Engineer: The target is a bacterial PTS EIIA type-4 domain-containing protein: MKRKFLIGSHGRLASGLQSSIDILAGMGQALETIDAYVDDSDYTSQIDDFIAGVAADEQGLIFTDLLGGSVNQKMVTAVMNSGKDNIFLITNSNLATLLSLVFLKPGEALTKDEIVTVINESQVQLVDLVPETNSEDDFFD

The starting antibody Fv, with its heavy chain (HC) and light chain (LC) each numbered sequentially, is: VH: EVQLVESGGGLVKPGGSLKLSCAASGFTFSYYDMSWVRQTPEKRLEWVAMIMVIINLKYYPDSVKGRFTISRDNAKNTLYLQMSSLRSEDTAMYYCARNKPYGAFAYWGQGTLVTVSS VL: DIQMTQSPASQSASLGESVTITCLASQTVSKQLAWYQQKPGKSPQLLIYAIDKLADGVPSRFSGSGSGTKFSFKISSLQAEDFVSYYCQQGTGFRYTFGGGTKLEIK

This is the structural model for those sequences.
């Protein structure tokens, strides 16, 4: 089953994420991007075209930058108005989640549970910067 | 310096199983995607498995999918390849490799030989 | 998967000459294209990645070029140690494939 991918963002985050996917996997061109508000153009027709391009035997995944932001809300409205049930919308997107979902089970449809599992496992994390201890730490502890 | 040391190769009969190990040192193992690449007696190079840092994603070519399983233990700085249902065409030198951006393999171990014959 | 057709399979040349090896991909590879050197009895070593970027410590006589589906690897001013085997490799979509190799032999 073919999956289609759209990334939408305020500014160039969408094309930036595409660029990172291209560096990591050489597949940036497999993703459509909307860099919203970088000019006066109306991107809503591009949203509608993407949704229309997802056939009944395909799956669409849409990624947006901010939950509740204007890009996210326009995507939600467009997907709901389409009546399609084969399109998933993910928001607060980061590179780890995008990379993981784009390459999970290639050629197979993803379930809601699989998507939620990947999201939960690819969260932004605080790195623990614990100083290395050496063998002399027995002396100090 | 980056070091990758493979072990666990040997002679095995068709249908048999082997588990390869790759001990990593000289870098933070948990930061990197890792691969197994084999070289056949005809000197062809074939990628056989990759495991990502991210959420244990694993990839295989069709030739080994369902028979080979890649895994890693970040606490032990060790990469594994579990091979089962081995065939004569799996005879090769098996290299551990560290992935690099742009889809390359920056560092390779010295390899461990797997021979599958009656 | 993307097939890599590497040519020639073997090449004879003299010290100080230049040689060019080519790889043809069955589909577009973007920048996921690398070249390796392999000395007898040793593992492959990365020479070039991202089409034209030299790996650390690699002499400037090695170079890469190309785009899309056609890629070239050039050795200028051949040294004695360069008469070994070379492989191209692509890595699109985390599915890696290698060319068939080129053995470079001294005349």
């Amino acid at each position: 089953m073919k999956r289609k991918f759209l990334i939408g963002s305020h500014g160039r985050l969408a094309s930036g994420l595409q660029s990172s996917i291209d560096i990591l996997a050489g597949m940036g061109q497999a993703l459509e991007t909307i860099d919203a508000y970088v000019d006066d153009s109306d991107y809503t027709s591009q949203i509608d075209d993407f949704i229309a391009g997802v056939a009944a035997d395909e799956q669409g995944l849409i990624f947006t930058d901010l939950l509740g932001g204007s890009v996210n809300q326009k995507m939600v409205t467009a997907v709901m108005n389409s009546g399609k049930d084969n399109i998933f919308l993910i928001t607060n997107s980061n590179l780890a989640t995008l990379l993981s979902l784009v390459f999970l089970k290639p050629g197979e449809a993803l379930t809601k549970d699989e998507i939620v599992t990947v999201i939960n496992e690819s969260q932004v994390q605080l790195v623990d910067l614990v100083p290395e201890t050496n063998s002399e730490d027995d002396f100090f502890d | 310096e980056v070091q990758l040391v493979e072990s666990g190769g040997g002679l095995v009969k068709p249908g048999g199983s082997l588990k390869l190990s790759c001990a990593a040192s000289g870098f933070t193992f948990s930061y990197y995607d890792m691969s197994w690449v084999r070289q056949t007696p005809e000197k062809r190079l074939e990628w056989v498995a990759m495991i990502m840092v991210i959420i244990n994603l694993k990839y295989y070519p069709d030739s080994v999918k369902g028979r080979f399983t890649i895994s890693r233990d970040n606490a032990k700085n060790t990469l594994y390849l579990q091979m089962s249902s081995l065939r004569s065409e799996d005879t090769a030198m098996y290299y551990c490799a560290r992935n690099k951006p742009y889809g390359a393999f920056a560092y390779w171990g010295q390899g461990t030989l797997v021979t599958v014959s009656s | 998967d993307i097939q890599m057709t590497q040519s020639p399979a073997s090449q004879s040349a003299s010290l100080g000459e230049s040689v060019t090896i080519t790889c043809l991909a069955s589909q577009t590879v973007s920048k996921q294209l690398a070249w390796y050197q392999q000395k007898p009895g040793k593992s492959p070593q990365l020479l070039i990645y991202a089409i034209d970027k030299l790996a650390d410590g690699v002499p400037s006589r090695f170079s890469g070029s190309g785009s899309g589906t056609k890629f070239s690897f050039k050795i200028s001013s051949l040294q004695a140690e360069d008469f070994v085997s070379y492989y191209c490799q692509q890595g699109t979509g985390f599915r890696y494939t290698f060319g068939g190799g080129t053995k470079l032999e001294i005349k």

How does it sit?

Analyst: HC CDR-H2 lies against target Leu99, Ser100, Phe103 and Glu121. CDR-H3 and LC CDR-L1 and CDR-L3 meet the target's helix end and loop from Asp22 to Met27, with LC Phe94 bridging the two patches. All structures and binding outcomes here are computed, not measured.

Engineer: Start with HC Y102I + LC S30N. Tyr102 rests on target Ile23, hydrogen-bonding backbone to backbone, and Ser30 hydrogen-bonds to target Asp22. How does this change binding?

Analyst: It erodes predicted binding severely. No reliable pose emerges, so neither replacement can be blamed individually. The starting design remains the parent.

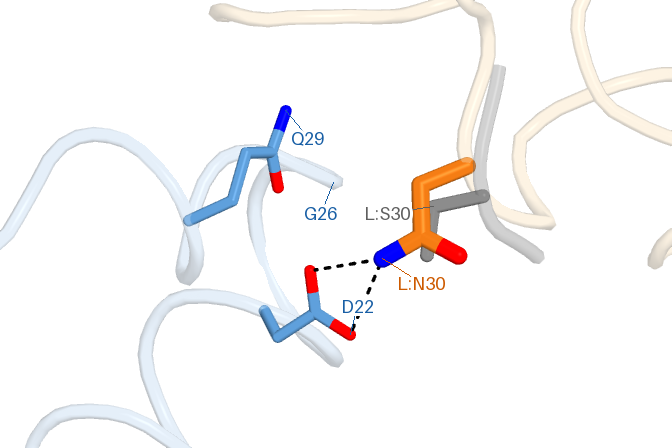
LC S30N near target Asp22, Gly26 and Gln29, with the old side chain gray, the new one orange and target residues blue. The close-ups each come from a single predicted structure, whose polar contacts are dashed; some don't hold up in repeat predictions, and the text doesn't count them.

Engineer: In HC Y31F + I54L, Tyr31 has no steady contact and Ile54 touches target Leu99. Is recognition compromised?

Analyst: No, predicted recognition improves, and both are carried forward. Phe31 also makes no steady contact, while Leu54 reaches target Ala96, Leu99 and Ser100, and LC Ser30 gains target Gly26. Leucine's shape may suit this helix face, though the replacements aren't separated.

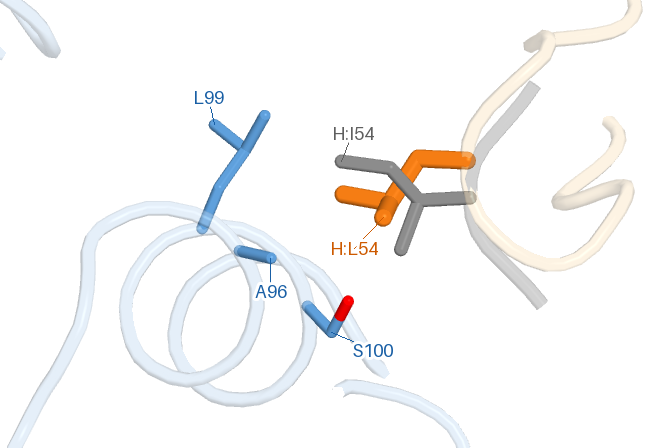
HC I54L beside target Ala96, Leu99 and Ser100.

Engineer: HC L54Y + Y59E replaces that leucine and Tyr59, which lies against target Phe103 and hydrogen-bonds to its backbone. Might it bind more poorly?

Analyst: No, predicted binding is similar, and the parent stays. Neither new residue holds a steady contact, and LC Thr92 loses target Met27, while HC Ile55 gains target Leu99. The contacts don't explain the tie.

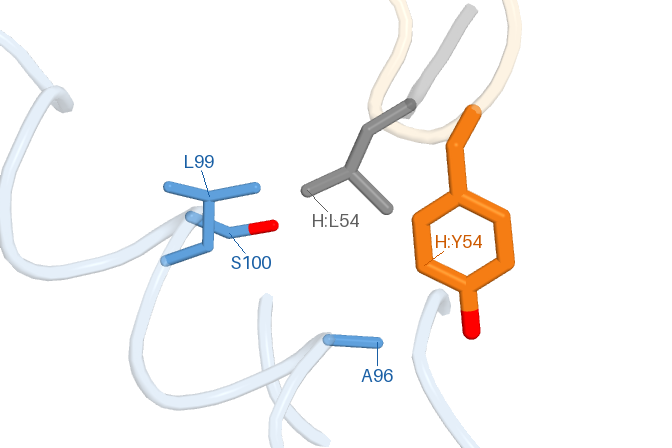
HC L54Y beside target Ala96, Leu99 and Ser100.

Engineer: HC Ile55 leans on target Glu121. Does I55L push affinity up or down?

Analyst: Up, as modelled, so it joins the parent. Leu55 touches the same residue. Branching farther from the backbone may ease the fit, but the contacts show no clear cause.

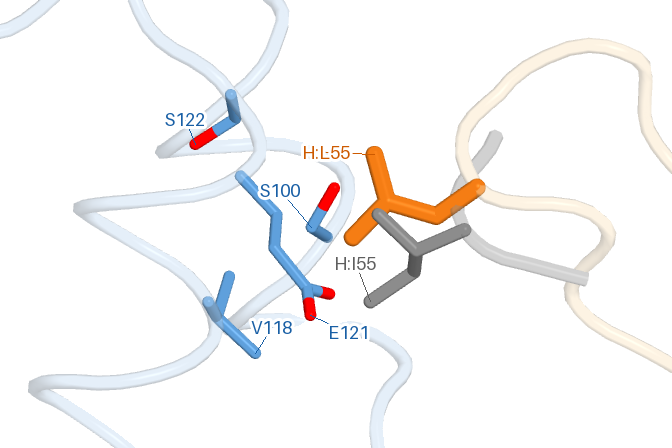
HC I55L near target Ser100, Val118, Glu121 and Ser122.

Engineer: LC Val29 has no steady target contact. Is V29I better, worse or a tie?

Analyst: Better, by prediction, and it is kept. Ile29 makes no steady contact either, but HC Leu55 now reaches target Val118. The effect is presumably indirect, perhaps through how the slightly larger side chain supports CDR-L1.

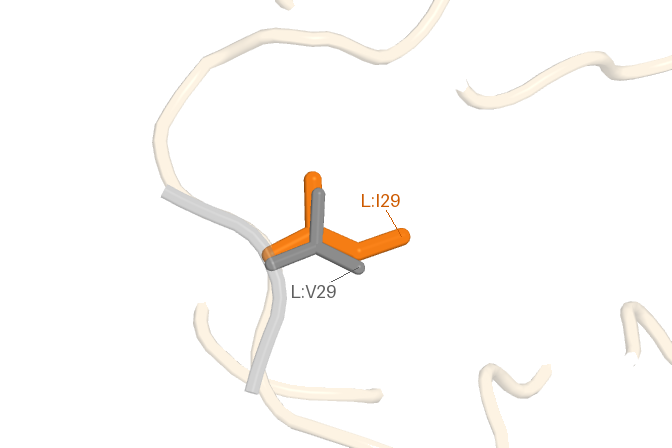
LC V29I, with no target residue close enough to draw.

Engineer: LC Phe94 nestles against target Leu24, Ala25, Leu99 and Phe103. How does F94W compare with the parent?

Analyst: Its predicted affinity falls short. Tryptophan keeps those neighbors and adds a hydrogen bond to Leu24's backbone, but HC Met52 loses target Leu99 and HC Leu55 loses target Val118. The bigger ring may nudge CDR-H2 away.

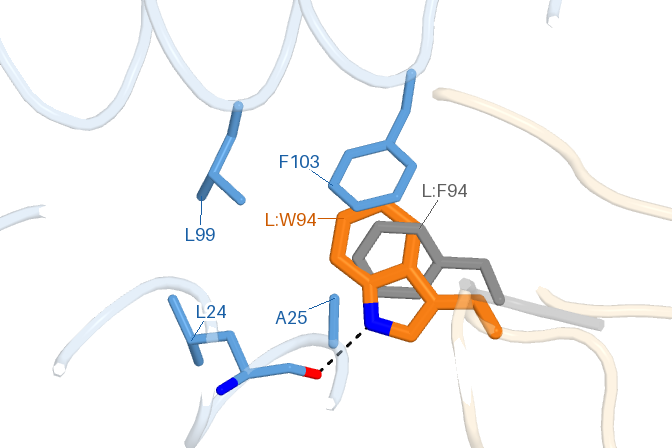
LC F94W among target Leu24, Ala25, Leu99 and Phe103.

Engineer: And what does LC F94G, removing that same ring, do to binding?

Analyst: It erodes predicted binding. Glycine only grazes target Ala25 and Phe103. HC Met52 picks up Phe103, but contacts with target Gly26, Met27 and Val118 are lost. This hydrophobic site seems to need filling, and phenylalanine appears the best size tried.

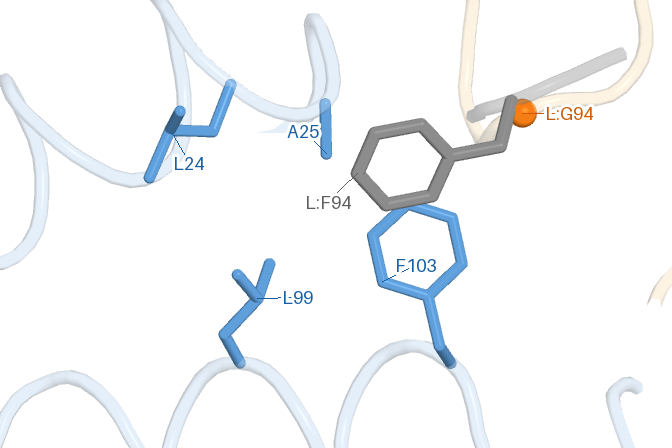
LC F94G among target Leu24, Ala25, Leu99 and Phe103.

Engineer: LC Ser30 hydrogen-bonds to target Asp22 and touches Gly26. Does S30D compromise recognition?

Analyst: Yes, in the prediction. Asp30 puts a negative charge beside Asp22, probably trading a hydrogen bond for repulsion. HC Tyr59 also loses its bond to target Phe103, and HC Leu55 leaves target Val118.

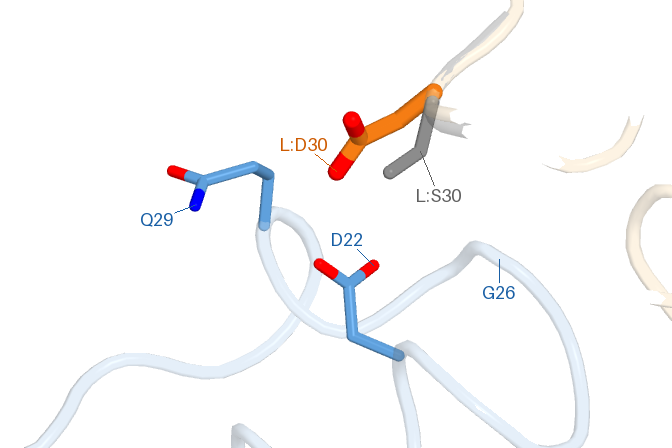
LC S30D near target Asp22, Gly26 and Gln29.

Engineer: LC S30Y + G93L changes that serine along with Gly93, whose backbone hydrogen-bonds to target Ala25's. Should we expect poorer binding?

Analyst: Yes, far poorer binding is expected. Tyr30 lies on target Gly26 and Met27 without bonding to Asp22. Leu93 keeps the backbone bond and also meets Met27. LC Thr92 loses Met27, LC Gln32 loses a bond to Asp22's backbone, and HC Leu55 loses target Val118. Crowding is plausible, from either replacement or both.

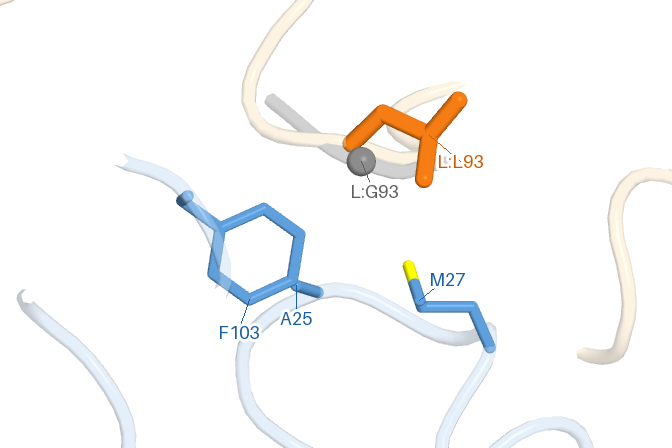
LC G93L near target Ala25, Met27 and Phe103.

Engineer: HC Met52 touches target Leu99. Which way does M52F move affinity?

Analyst: Down, the prediction says. Phe52 still touches Leu99, but HC Leu55 loses target Val118. A rigid ring may fit less easily than flexible methionine.

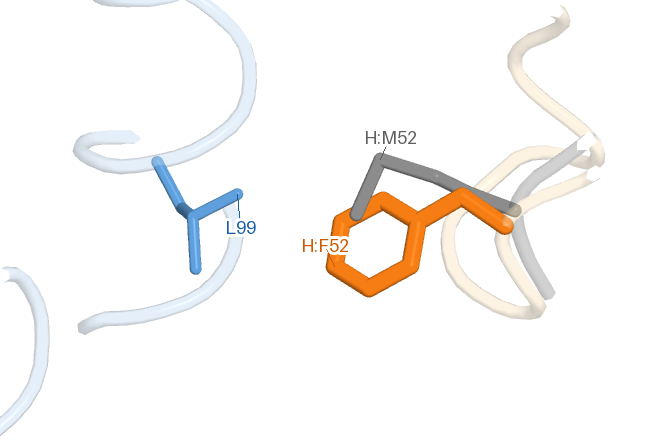
HC M52F beside target Leu99.

Engineer: HC Leu55 spans target Val118 and Glu121. Tag L55T as better, worse or tie.

Analyst: Worse, as computed. Threonine merely brushes target Ser100, Glu121 and Ser122, while HC Met52 loses Leu99 and HC Leu54 loses Ser100. A shorter, more polar side chain probably can't hold this patch.

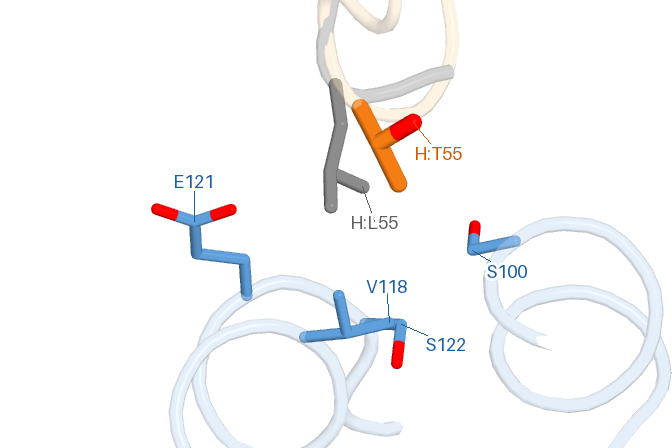
HC L55T near target Ser100, Val118, Glu121 and Ser122.

Engineer: In the parent, LC Gln32 hydrogen-bonds to the backbone of target Asp22 and Ile23 and lies against Ala25 and Gly26. How does Q32W compare?

Analyst: Its predicted affinity falls far short, and no dependable pose forms. Glutamine's slim amide suits exposed backbone at a helix end, where tryptophan is probably too bulky to bond similarly.

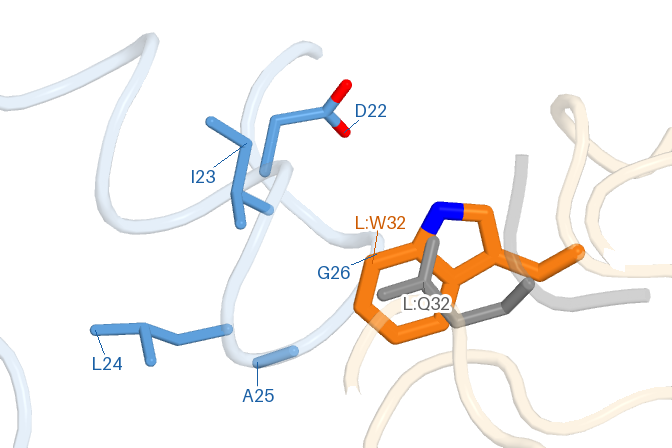
LC Q32W beside target Asp22 through Gly26.

Engineer: HC L55P + LC Q32H replaces the leucine on target Val118 and Glu121, plus that same glutamine. What happens to binding?

Analyst: Predicted binding erodes sharply, and the pose shifts. His32 bonds to the backbone of target Asp22, Ile23 and Gly26, but Pro55 has no steady contact. HC Asn56 gains a bond to target Glu121, while HC Leu54 loses Leu99 and Ser100, and LC Ser30 loses its Asp22 bond. Proline may distort CDR-H2, though histidine could contribute.

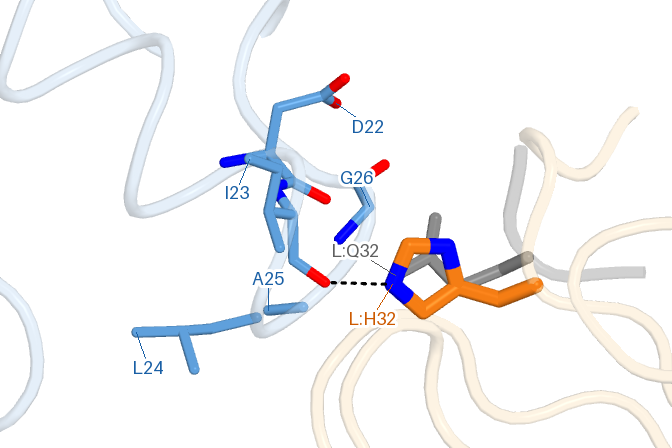
LC Q32H beside target Asp22 through Gly26.

Engineer: LC Gly93 has that backbone bond to target Ala25. Does G93I alone compromise recognition?

Analyst: Yes, predicted recognition suffers badly. Ile93 keeps the bond and touches target Phe103, but LC Gln32 loses its Asp22 bond and LC Thr92 loses Met27. Those losses also appeared in the step with Leu93, suggesting that bulk here displaces the neighbors.

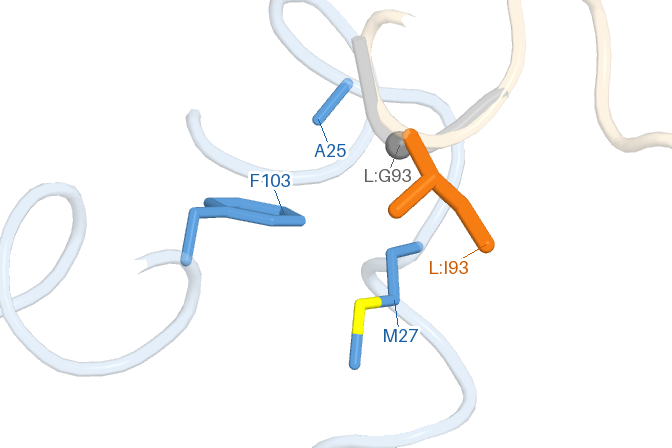
LC G93I near target Ala25, Met27 and Phe103.

Engineer: In LC Q32K + T92Y, Gln32 bonds to the backbone of target Asp22 and Ile23, and Thr92 touches target Met27. Might this bind more poorly?

Analyst: Yes, much poorer binding is expected. Lys32 keeps the Asp22 bond and its packing but loses the Ile23 bond, while Tyr92 covers Gly26 and Met27. The missing bond or the added bulk could be responsible.

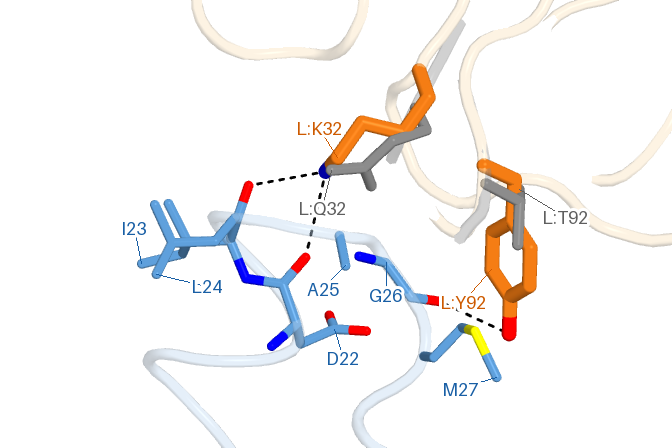
LC Q32K + T92Y beside target Asp22 through Met27.

Engineer: Which design comes out best?

Analyst: The one carrying HC Y31F + I54L + I55L and LC V29I. It has a confidently modelled interface and is predicted to bind far better than the start: VH: EVQLVESGGGLVKPGGSLKLSCAASGFTFSFYDMSWVRQTPEKRLEWVAMIMVLLNLKYYPDSVKGRFTISRDNAKNTLYLQMSSLRSEDTAMYYCARNKPYGAFAYWGQGTLVTVSS VL: DIQMTQSPASQSASLGESVTITCLASQTISKQLAWYQQKPGKSPQLLIYAIDKLADGVPSRFSGSGSGTKFSFKISSLQAEDFVSYYCQQGTGFRYTFGGGTKLEIK

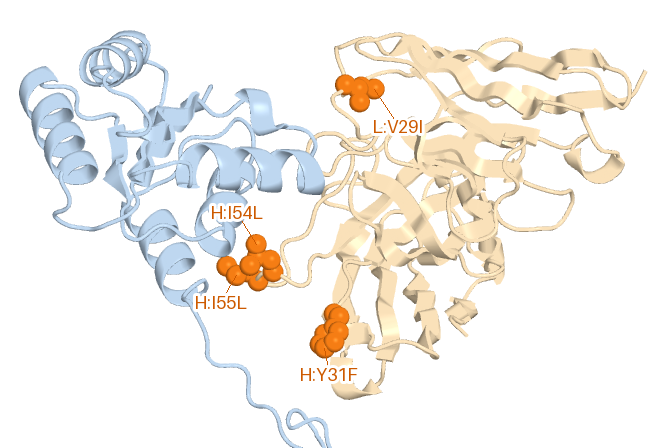
The final complex, target pale blue and binder pale orange, with side chains that differ from the start as orange spheres.

Engineer: So what does this target want?

Analyst: Along target Ala96, Leu99, Ser100, Val118 and Glu121, the predictions favor flexible, nonpolar side chains: HC Met52, Leu54 and Leu55. Phenylalanine at 52 and threonine at 55 fare worse, although Leu54 and Tyr59 can be replaced together at little apparent cost. Between the patches they favor LC Phe94 over both larger and smaller residues.

Around target Asp22 to Met27, they favor keeping the hydrogen-bonding set of LC Ser30, Gln32 and Gly93 and HC Tyr102, though Tyr102 is never changed alone. Behind the interface, they favor isoleucine at LC 29. They argue against negative charge at LC 30 and bulk at LC 32 or 93, and suggest that a new contact helps little if it dislodges existing ones.